A two-helix binder against an Eubacteriales riboflavin biosynthesis protein

The target is a riboflavin biosynthesis protein from Eubacteriales, and the sequence shown may be one domain of it. Proteins of this family help bacteria turn riboflavin into the cofactors FMN and FAD. The site combines helix residues Leu74, Asn75, Ile78, Leu79, His82 and Arg83 with strand residues such as Phe5, Trp230, Thr232, His270 and Arg271, and with loop residues including Glu55, Arg56, Lys216, Gly233 and Gly234. It therefore offers greasy side chains, charges of both signs and exposed backbone.

Target sequence: MQVIFNNANSHRLNEPVAVALGTFDGLHKGHQALIHCLNEIKYRYKCSAMVYTFERHPLNFLLPDNPPPQIMNLNKKILEFHRLGVDLLVLNNFDENFARTTPRDFVDKLLLYKYDIRYVVVGYNYRFGYKAEGDVQLLQKIGSERGFSVIVLPPYKVNGEVVSSSLIRTLIQKGQVFKAARLLGRYYSISGKVVSGAGRGKKLGYPTANLDIGSKNVVIPRFGVYLTKWETGGKRLWGVTNVGTNPTFNEKGIHIETHFWDFHGELYGHRMRIDFVKYIRDEIRFASVHELTDQLERDVHTAKNLVYNVCKV

The binder is a minibinder of 66 residues, two helices joined by a short loop. In the starting model, the first helix lay mainly along the target's strands, and the second met Phe5 and the helix carrying Asn75 and Ile78.

Starting binder sequence: MKEKKEKFEELFFEFKQIFFELEEILDKLYEKYRDDEEGRRLYINGIDFLMKIVEIFEERFEEFYQ

In silico complex, binder last:
Amino acid sequence: MQVIFNNANSHRLNEPVAVALGTFDGLHKGHQALIHCLNEIKYRYKCSAMVYTFERHPLNFLLPDNPPPQIMNLNKKILEFHRLGVDLLVLNNFDENFARTTPRDFVDKLLLYKYDIRYVVVGYNYRFGYKAEGDVQLLQKIGSERGFSVIVLPPYKVNGEVVSSSLIRTLIQKGQVFKAARLLGRYYSISGKVVSGAGRGKKLGYPTANLDIGSKNVVIPRFGVYLTKWETGGKRLWGVTNVGTNPTFNEKGIHIETHFWDFHGELYGHRMRIDFVKYIRDEIRFASVHELTDQLERDVHTAKNLVYNVCKV
Amino acid sequence: MKEKKEKFEELFFEFKQIFFELEEILDKLYEKYRDDEEGRRLYINGIDFLMKIVEIFEERFEEFYQ
């Protein structure tokens, strides 16, 4: 796959392309349907599969005081497009100049001037150009005038619900990570480096790994205890993970601490990606070490029962 | 046969750790230098290298995320 920033190609690329347009925020099942449609066109009409998107969500520019937390980082997004068979990925910075581009100038100057576009694939709710004045109907009209075909996908639904990045964020933030995974087509994950924790779980016979996520603006699941997993060199480790607050040295004060019940080794200094499988309970403030230990034992027992039910798929 | 498979998976785990450290370095490079033309070029070269690494492992591509 070739990656281009901000149309930095010095001349027009002459290979015929089918292009998918959108933000692809989280690469959820709805986005995967767009890419599958793109690949069908690629094989049927012997053109390259192109994605035209942004390096960061446009709301980072439009809402700088409250940007949406990331479902998926840029590296993962690029690697996933590569895995999905995309041949050309164009990543744009959504800045003032891009925001002021008219719908027709977007098509003529940013797309057709740089690429030999034969097909355009978009979702039903696609908007483009200055103040989102361009819609699917205008895109179809321009396509008729300029000689490219527009394919519009209907809303993608899972169990009667329309899949969207906003719904997925809301579900994760409410602790509904299992439902979010059905809409994503994968479990929501948080990555970090294992660092020293408070050591409380280790002192109680439940060694834990604390994940340092730094200052990353990722979607934080509802505070509580979760069934989680980590894939390690062909093994799947199951655990219980606490998401909560730690007001010490973390800029966001987020505490992510996991215990893998079948692991008996050193995790310190390793990087891991924790998959959030299912919510178990809210946080509890304990009056004694005995209450804490009893609850941890119950959490592991509950989590083990949940693993059995999840693996029945 | 079991010992050979376990040693292979240990080496594969170590390789995944190196891959994730390189991914973290690329995240830092992008965040710090995304507005610099040379920084963007270095990021593209780094991500292209990651794409080539995952191609080596074909069917095990998803294991690079876990």

All structures here are models, and whether a substitution strengthened, weakened or preserved binding was likewise computed, never measured. Each trial altered the running best, which was replaced only when a variant was predicted to bind better.

The first trial made the substitutions E9Y/E23D, both in the binder's first helix. Glu9 had packed against the target's Gly233, while Glu23 had touched Asn75 and held it through a backbone hydrogen bond. After E9Y/E23D, the binder is predicted to bind tighter, and the variant became the running best. Tyr9 now packed on Gly234. Asp23 kept the backbone bond and added one from its side chain to Asn75, so the shorter acid may suit this spot, though the two changes were not separated.

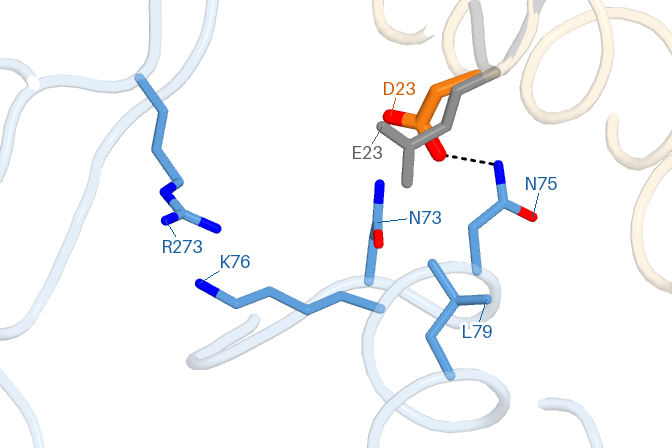
E23D on the binder, with the old side chain in gray, the new one in orange and target residues, including Asn75 and Leu79, in blue. Here and below, any dashes link polar atoms that lie close in one sampled model; a bond that most other predictions lack is treated as absent in the text.

The second trial was Q17L/I44M. Gln17, in the first helix, had packed on the target's His270 and Arg271, and its side chain had hydrogen-bonded to the backbone of Arg271. Ile44, in the second helix, had packed on Phe5. Judged against the running best, the Q17L/I44M variant's predicted hold on the target is much looser, so it was dropped. Leu17 packed on Trp230 and His270, and Met44 reached Val3 as well as Phe5. Leucine cannot hydrogen-bond through its side chain, which probably left the Arg271 backbone unsatisfied.

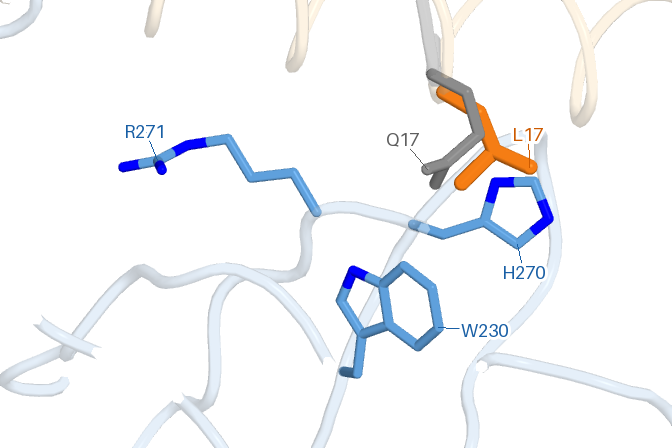
Q17L on the binder, beside the target's Trp230, His270 and Arg271.

The third trial, Q17H/L50I, returned to Gln17 and its bond to the Arg271 backbone. Leu50, in the second helix, had only grazed the target's Leu79. With Q17H/L50I in place, the binder is predicted to bind the target far less readily, and the running best stood. His17 still packed on His270 but lost the hydrogen bond, while Ile50 packed on Leu79. The better greasy contact apparently did not make up for the lost polar one.

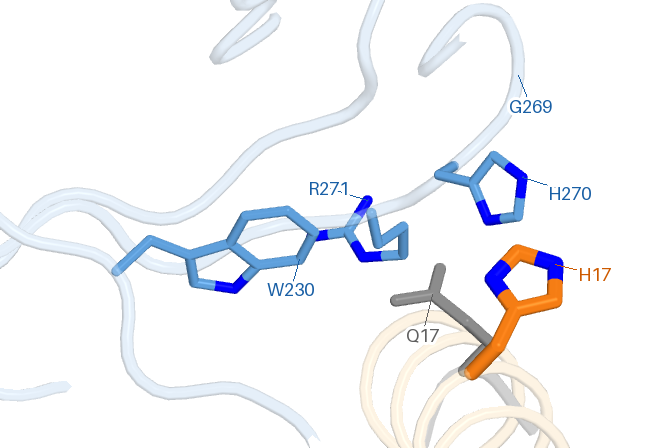
Q17H on the binder, near the target's His270 and Arg271.

The fourth trial was Q17L/E24Q. Gln17 had the same contacts as before, and Glu24, also in the first helix, had formed salt bridges with the target's Lys216 and Arg271. The Q17L/E24Q variant is predicted to bind far less strongly, and it was not kept. The binder shifted in the model: Leu17 had no steady contact, Gln24 kept only Arg271, and Phe13 lost Trp230 and His270. Glutamine carries no charge, so it could not replace the salt bridges, but the share owed to each substitution is unknown.

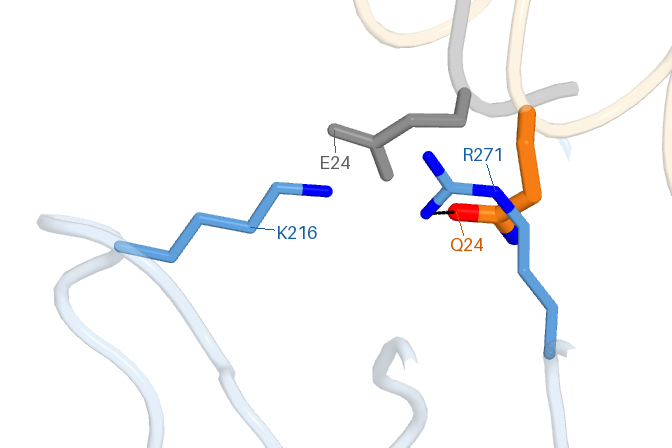
E24Q on the binder, facing the target's Lys216 and Arg271.

The fifth trial was Y30F/R34K. Tyr30, near the end of the first helix, had packed on the target's Phe5, Arg56 and Leu74 and hydrogen-bonded to Glu55. Arg34, in the loop, had packed on Arg56 despite their like charges. For the Y30F/R34K variant, the predicted strength of binding shrinks, and the running best was retained. Phe30 kept Phe5 and Leu74 but, lacking a hydroxyl, not the hydrogen bond. Lys34 formed a salt bridge with Glu55, while the binder's Arg40 lost its own. The lost hydroxyl may have contributed.

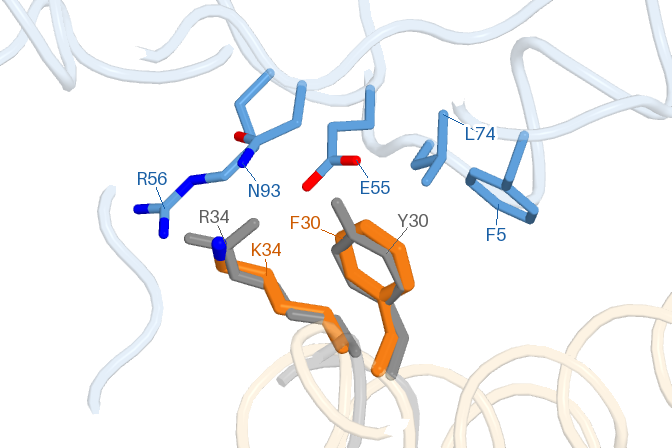
Y30F and R34K on the binder, around the target's Phe5, Glu55 and Arg56.

The sixth trial was D23T/Y43V. Asp23 had bonded to Asn75 through both backbone and side chain. Tyr43, in the second helix, had packed on the target's Phe5, Leu74, Asn75 and Ile78 and hydrogen-bonded to Asn75. After D23T/Y43V, the binder is predicted to bind much more loosely, and the variant was set aside. The model could not place it reliably, so no new contacts can be read. Valine is far smaller than tyrosine and has no polar group, which may have cost much of Tyr43's contact.

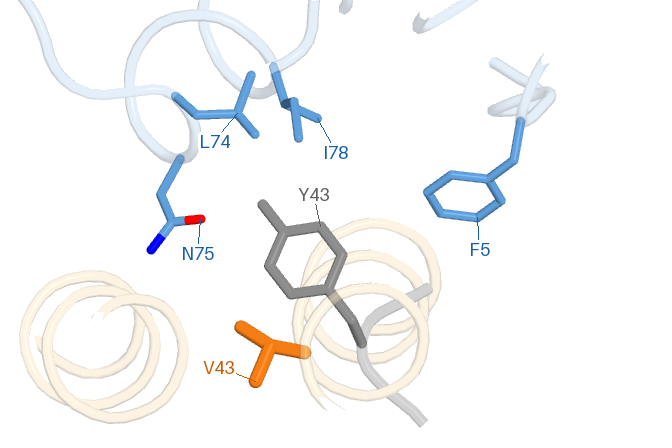
Y43V on the binder, among the target's Phe5, Leu74, Asn75 and Ile78.

The seventh trial combined K16Q/F20Y/I47M/F57Y. Lys16 had merely brushed the target's Gly233, Phe20 had packed on Arg271, Ile47 had packed on Asn75 and Ile78, and Phe57 had no steady contact. Judged against the running best, the K16Q/F20Y/I47M/F57Y variant's predicted hold on the target is firmer, and it became the new running best. Gln16 hydrogen-bonded to Thr232 and to the backbones of Glu231 and Gly233; Tyr20 bonded to and packed on Trp230; Met47 added Leu79. Tyr57 still touched nothing steadily. The extra polar and greasy contacts plausibly helped together, but none can be credited alone.

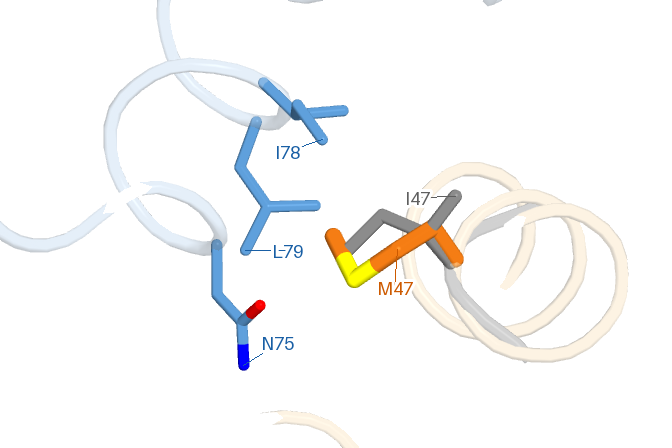
I47M on the binder, against the target's Asn75, Ile78 and Leu79.

The eighth trial was E6A/Q17I. Glu6, in the first helix, had no steady contact, whereas Gln17 still packed on His270 and Arg271 and bonded to the latter's backbone. With E6A/Q17I in place, the binder is predicted to bind the target less readily, and the running best was unchanged. Ala6 also touched nothing, and Ile17 packed only on His270. The loss probably lies with isoleucine, whose side chain cannot make the hydrogen bond.

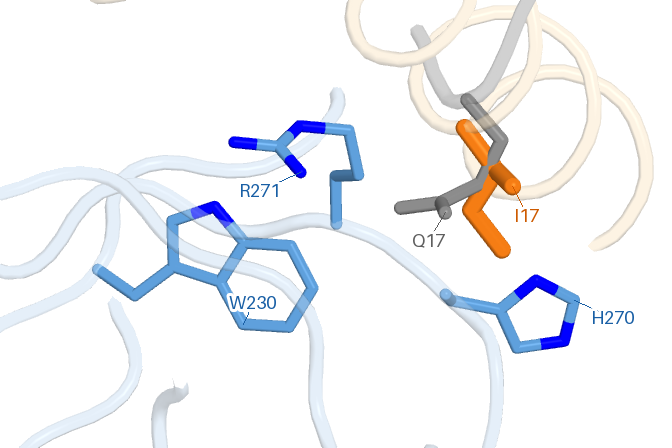
Q17I on the binder, beside the target's Trp230, His270 and Arg271.

The ninth trial was E6H/L50F. Glu6 had no steady contact, and Leu50 only skimmed Leu79. The E6H/L50F variant is predicted to bind about as strongly, so the running best remained in place. His6 touched nothing, while Phe50 packed on Leu79. Elsewhere Tyr43 no longer packed on Asn75, and Glu55 of the binder lost its hydrogen bond to His82. These losses may have offset the larger greasy contact.

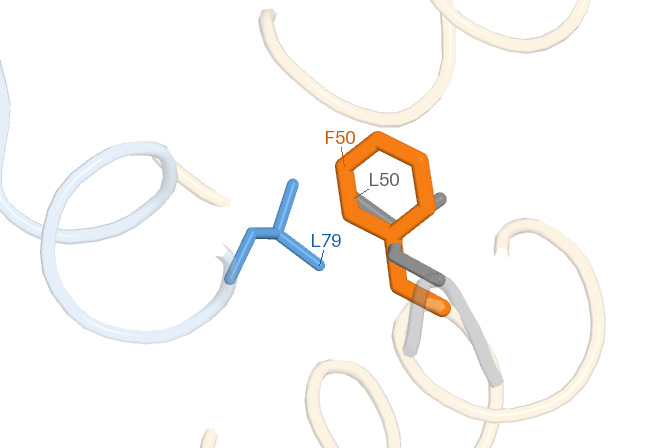
L50F on the binder, next to the target's Leu79.

The tenth trial was F12L/Y65N. Phe12, in the first helix, had packed on Gly233. Tyr65, near the end of the second, had packed on Gly234 and hydrogen-bonded to its backbone. For the F12L/Y65N variant, the predicted strength of binding grows, and it was carried forward as the running best. Leu12 still packed on Gly233, while Asn65 scarcely reached Gly234. Leu50 now packed on Leu79, and Tyr57 bonded to the backbone of Gly233, but Gln16 lost its bond there. The contacts do not clearly explain the gain.

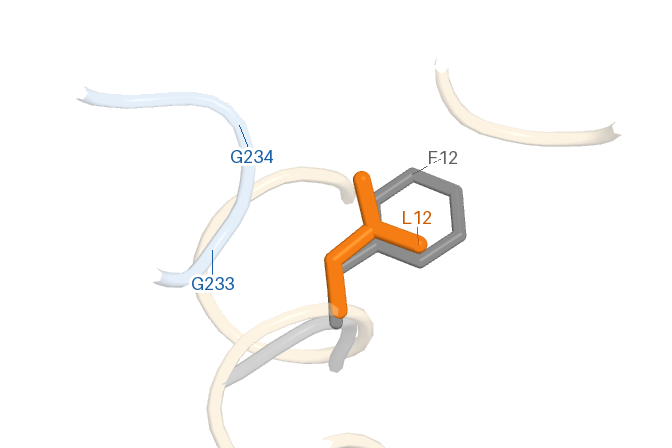
F12L on the binder, by the target's Gly233 and Gly234.

The eleventh trial was R40Y/Y57D, both in the second helix. Arg40 had packed on Phe5 and formed a salt bridge with the target's Glu55; Tyr57 had hydrogen-bonded to the backbone of Gly233. After R40Y/Y57D, the binder is predicted to bind much more loosely, and the running best was kept. Tyr40 still packed on Phe5, and the binder's Arg34 took over the salt bridge, but Asp57 touched nothing steadily and Tyr20 no longer packed on Trp230. The lost Tyr57 bond may have mattered, though the pair was not separated.

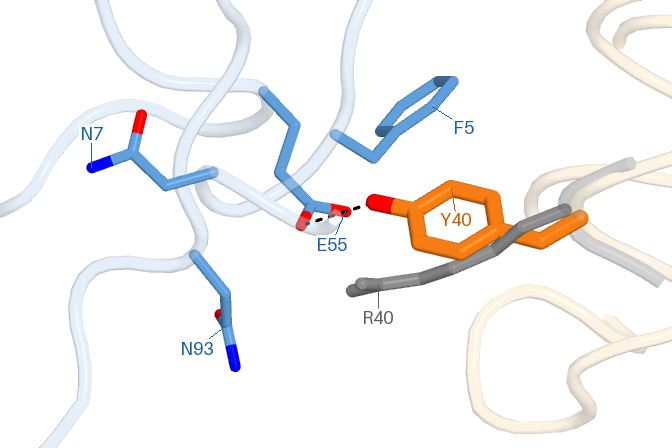
R40Y on the binder, near the target's Phe5 and Glu55.

The twelfth trial was Y20E/D48E. Tyr20 had packed on Trp230, Arg271 and Met272 and hydrogen-bonded to Trp230, while Asp48, in the second helix, had just touched Met1. Judged against the running best, the Y20E/D48E variant's predicted hold on the target is neither firmer nor looser, and it was not adopted. Glu20 packed only on Arg271, and Glu48 on nothing. A negative charge beside Arg271 may have compensated for the lost aromatic contacts.

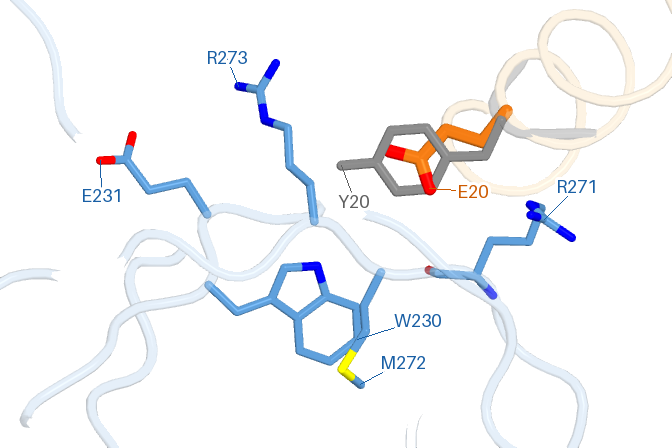
Y20E on the binder, by the target's Trp230, Arg271 and Met272.

The thirteenth trial was D27E/R40Q. Asp27, in the first helix, had lightly touched Asn73, Asn75 and Lys216; Arg40 had packed on Phe5 and paired with Glu55. With D27E/R40Q in place, the binder is predicted to bind the target about as before, and the running best stayed. Glu27 hydrogen-bonded to Asn73 and formed a salt bridge with Lys216. Gln40 kept Phe5, and Arg34 paired with Glu55 instead. The charge pairs gained probably balanced the one lost.

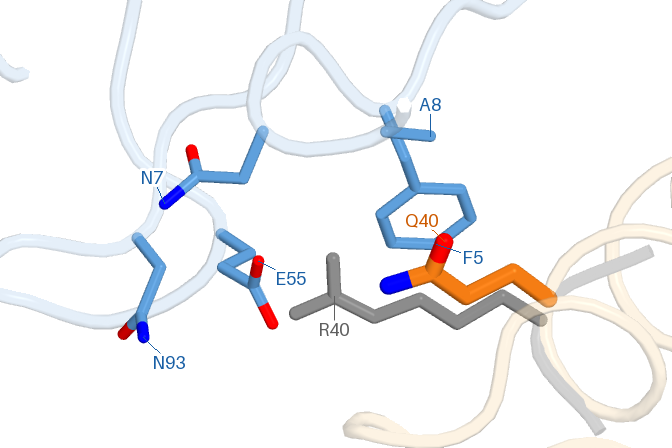
R40Q on the binder, around the target's Phe5 and Glu55.

The fourteenth trial was Q17R/D27S. Gln17 had packed on His270 and bonded to the Arg271 backbone, and Asp27 had its light contacts with Asn73, Asn75 and Lys216. The Q17R/D27S variant is predicted to bind far less strongly, and it was rejected. Arg17 barely met His270, Ser27 hydrogen-bonded to Asn75, and Tyr20 lost Trp230. Placing a positive charge near Arg271 was probably unfavorable.

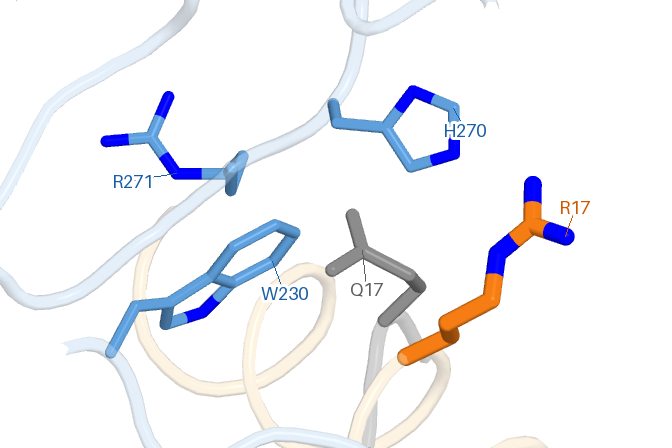
Q17R on the binder, beside the target's Trp230, His270 and Arg271.

The fifteenth trial was Q17N/D27K, at the same two positions with the same starting contacts. For the Q17N/D27K variant, the predicted strength of binding shrinks greatly, and the running best was not replaced. Asn17 packed on His270 without the backbone bond, Lys27 kept only light contacts, and Tyr20 again lost Trp230. Asparagine has glutamine's polar group on a shorter side chain, so it probably fell short.

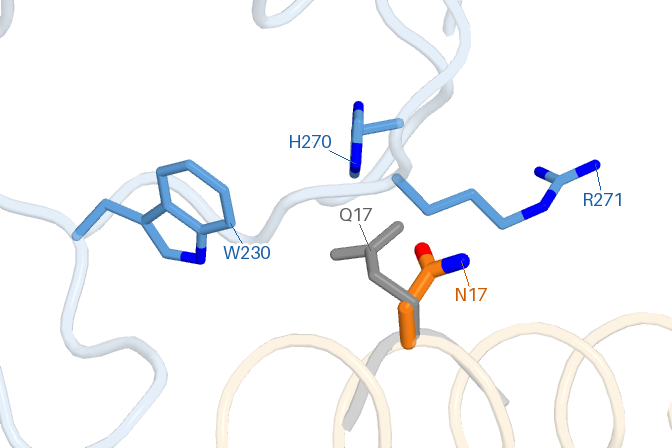
Q17N on the binder, beside the target's Trp230, His270 and Arg271.

The overall best was therefore the F12L/Y65N variant from the tenth trial, which also carried the substitutions of the first and seventh. It was predicted to bind far better than the starting design.

Final binder sequence: MKEKKEKFYELLFEFQQIFYELDEILDKLYEKYRDDEEGRRLYINGMDFLMKIVEIYEERFEEFNQ

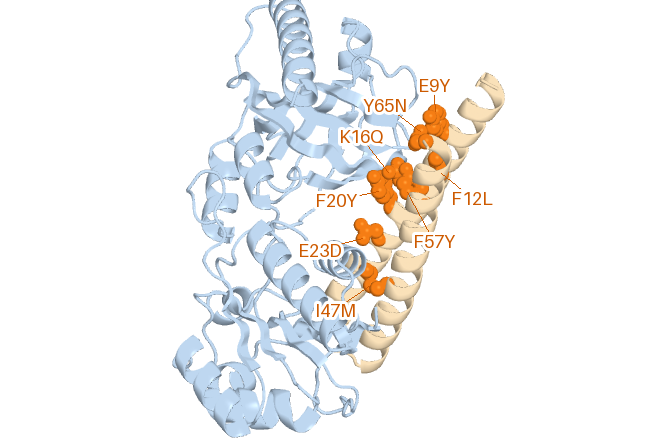
The whole final complex, with the target in pale blue, the binder in pale orange and the side chains that differ from the start as orange spheres.

For this target, the predictions favor a first helix that meets the strands with polar reach. Position 17 gave the most consistent lesson: glutamine bonded to the Arg271 backbone, and leucine, histidine, isoleucine, arginine and asparagine all lost that bond and fared worse, although always with a second substitution. Nearby, an acid at 24 appears to suit Lys216 and Arg271, glutamine at 16 the strand around Thr232, and aspartate at 23 Asn75, each judged only in combination. Position 20 accepted tyrosine or glutamate. On the second helix, the predictions favor a large aromatic with a hydroxyl at 43, a flexible greasy side chain at 47 against Ile78 and Leu79, and a partner for Glu55, which either Arg40 or Arg34 can supply. Tyrosine at 30 also seems preferable to phenylalanine. What to avoid, as far as these paired changes can show, is trading the polar group at 17 for a merely greasy one, putting a positive charge there beside Arg271, or shrinking the side chain at 43.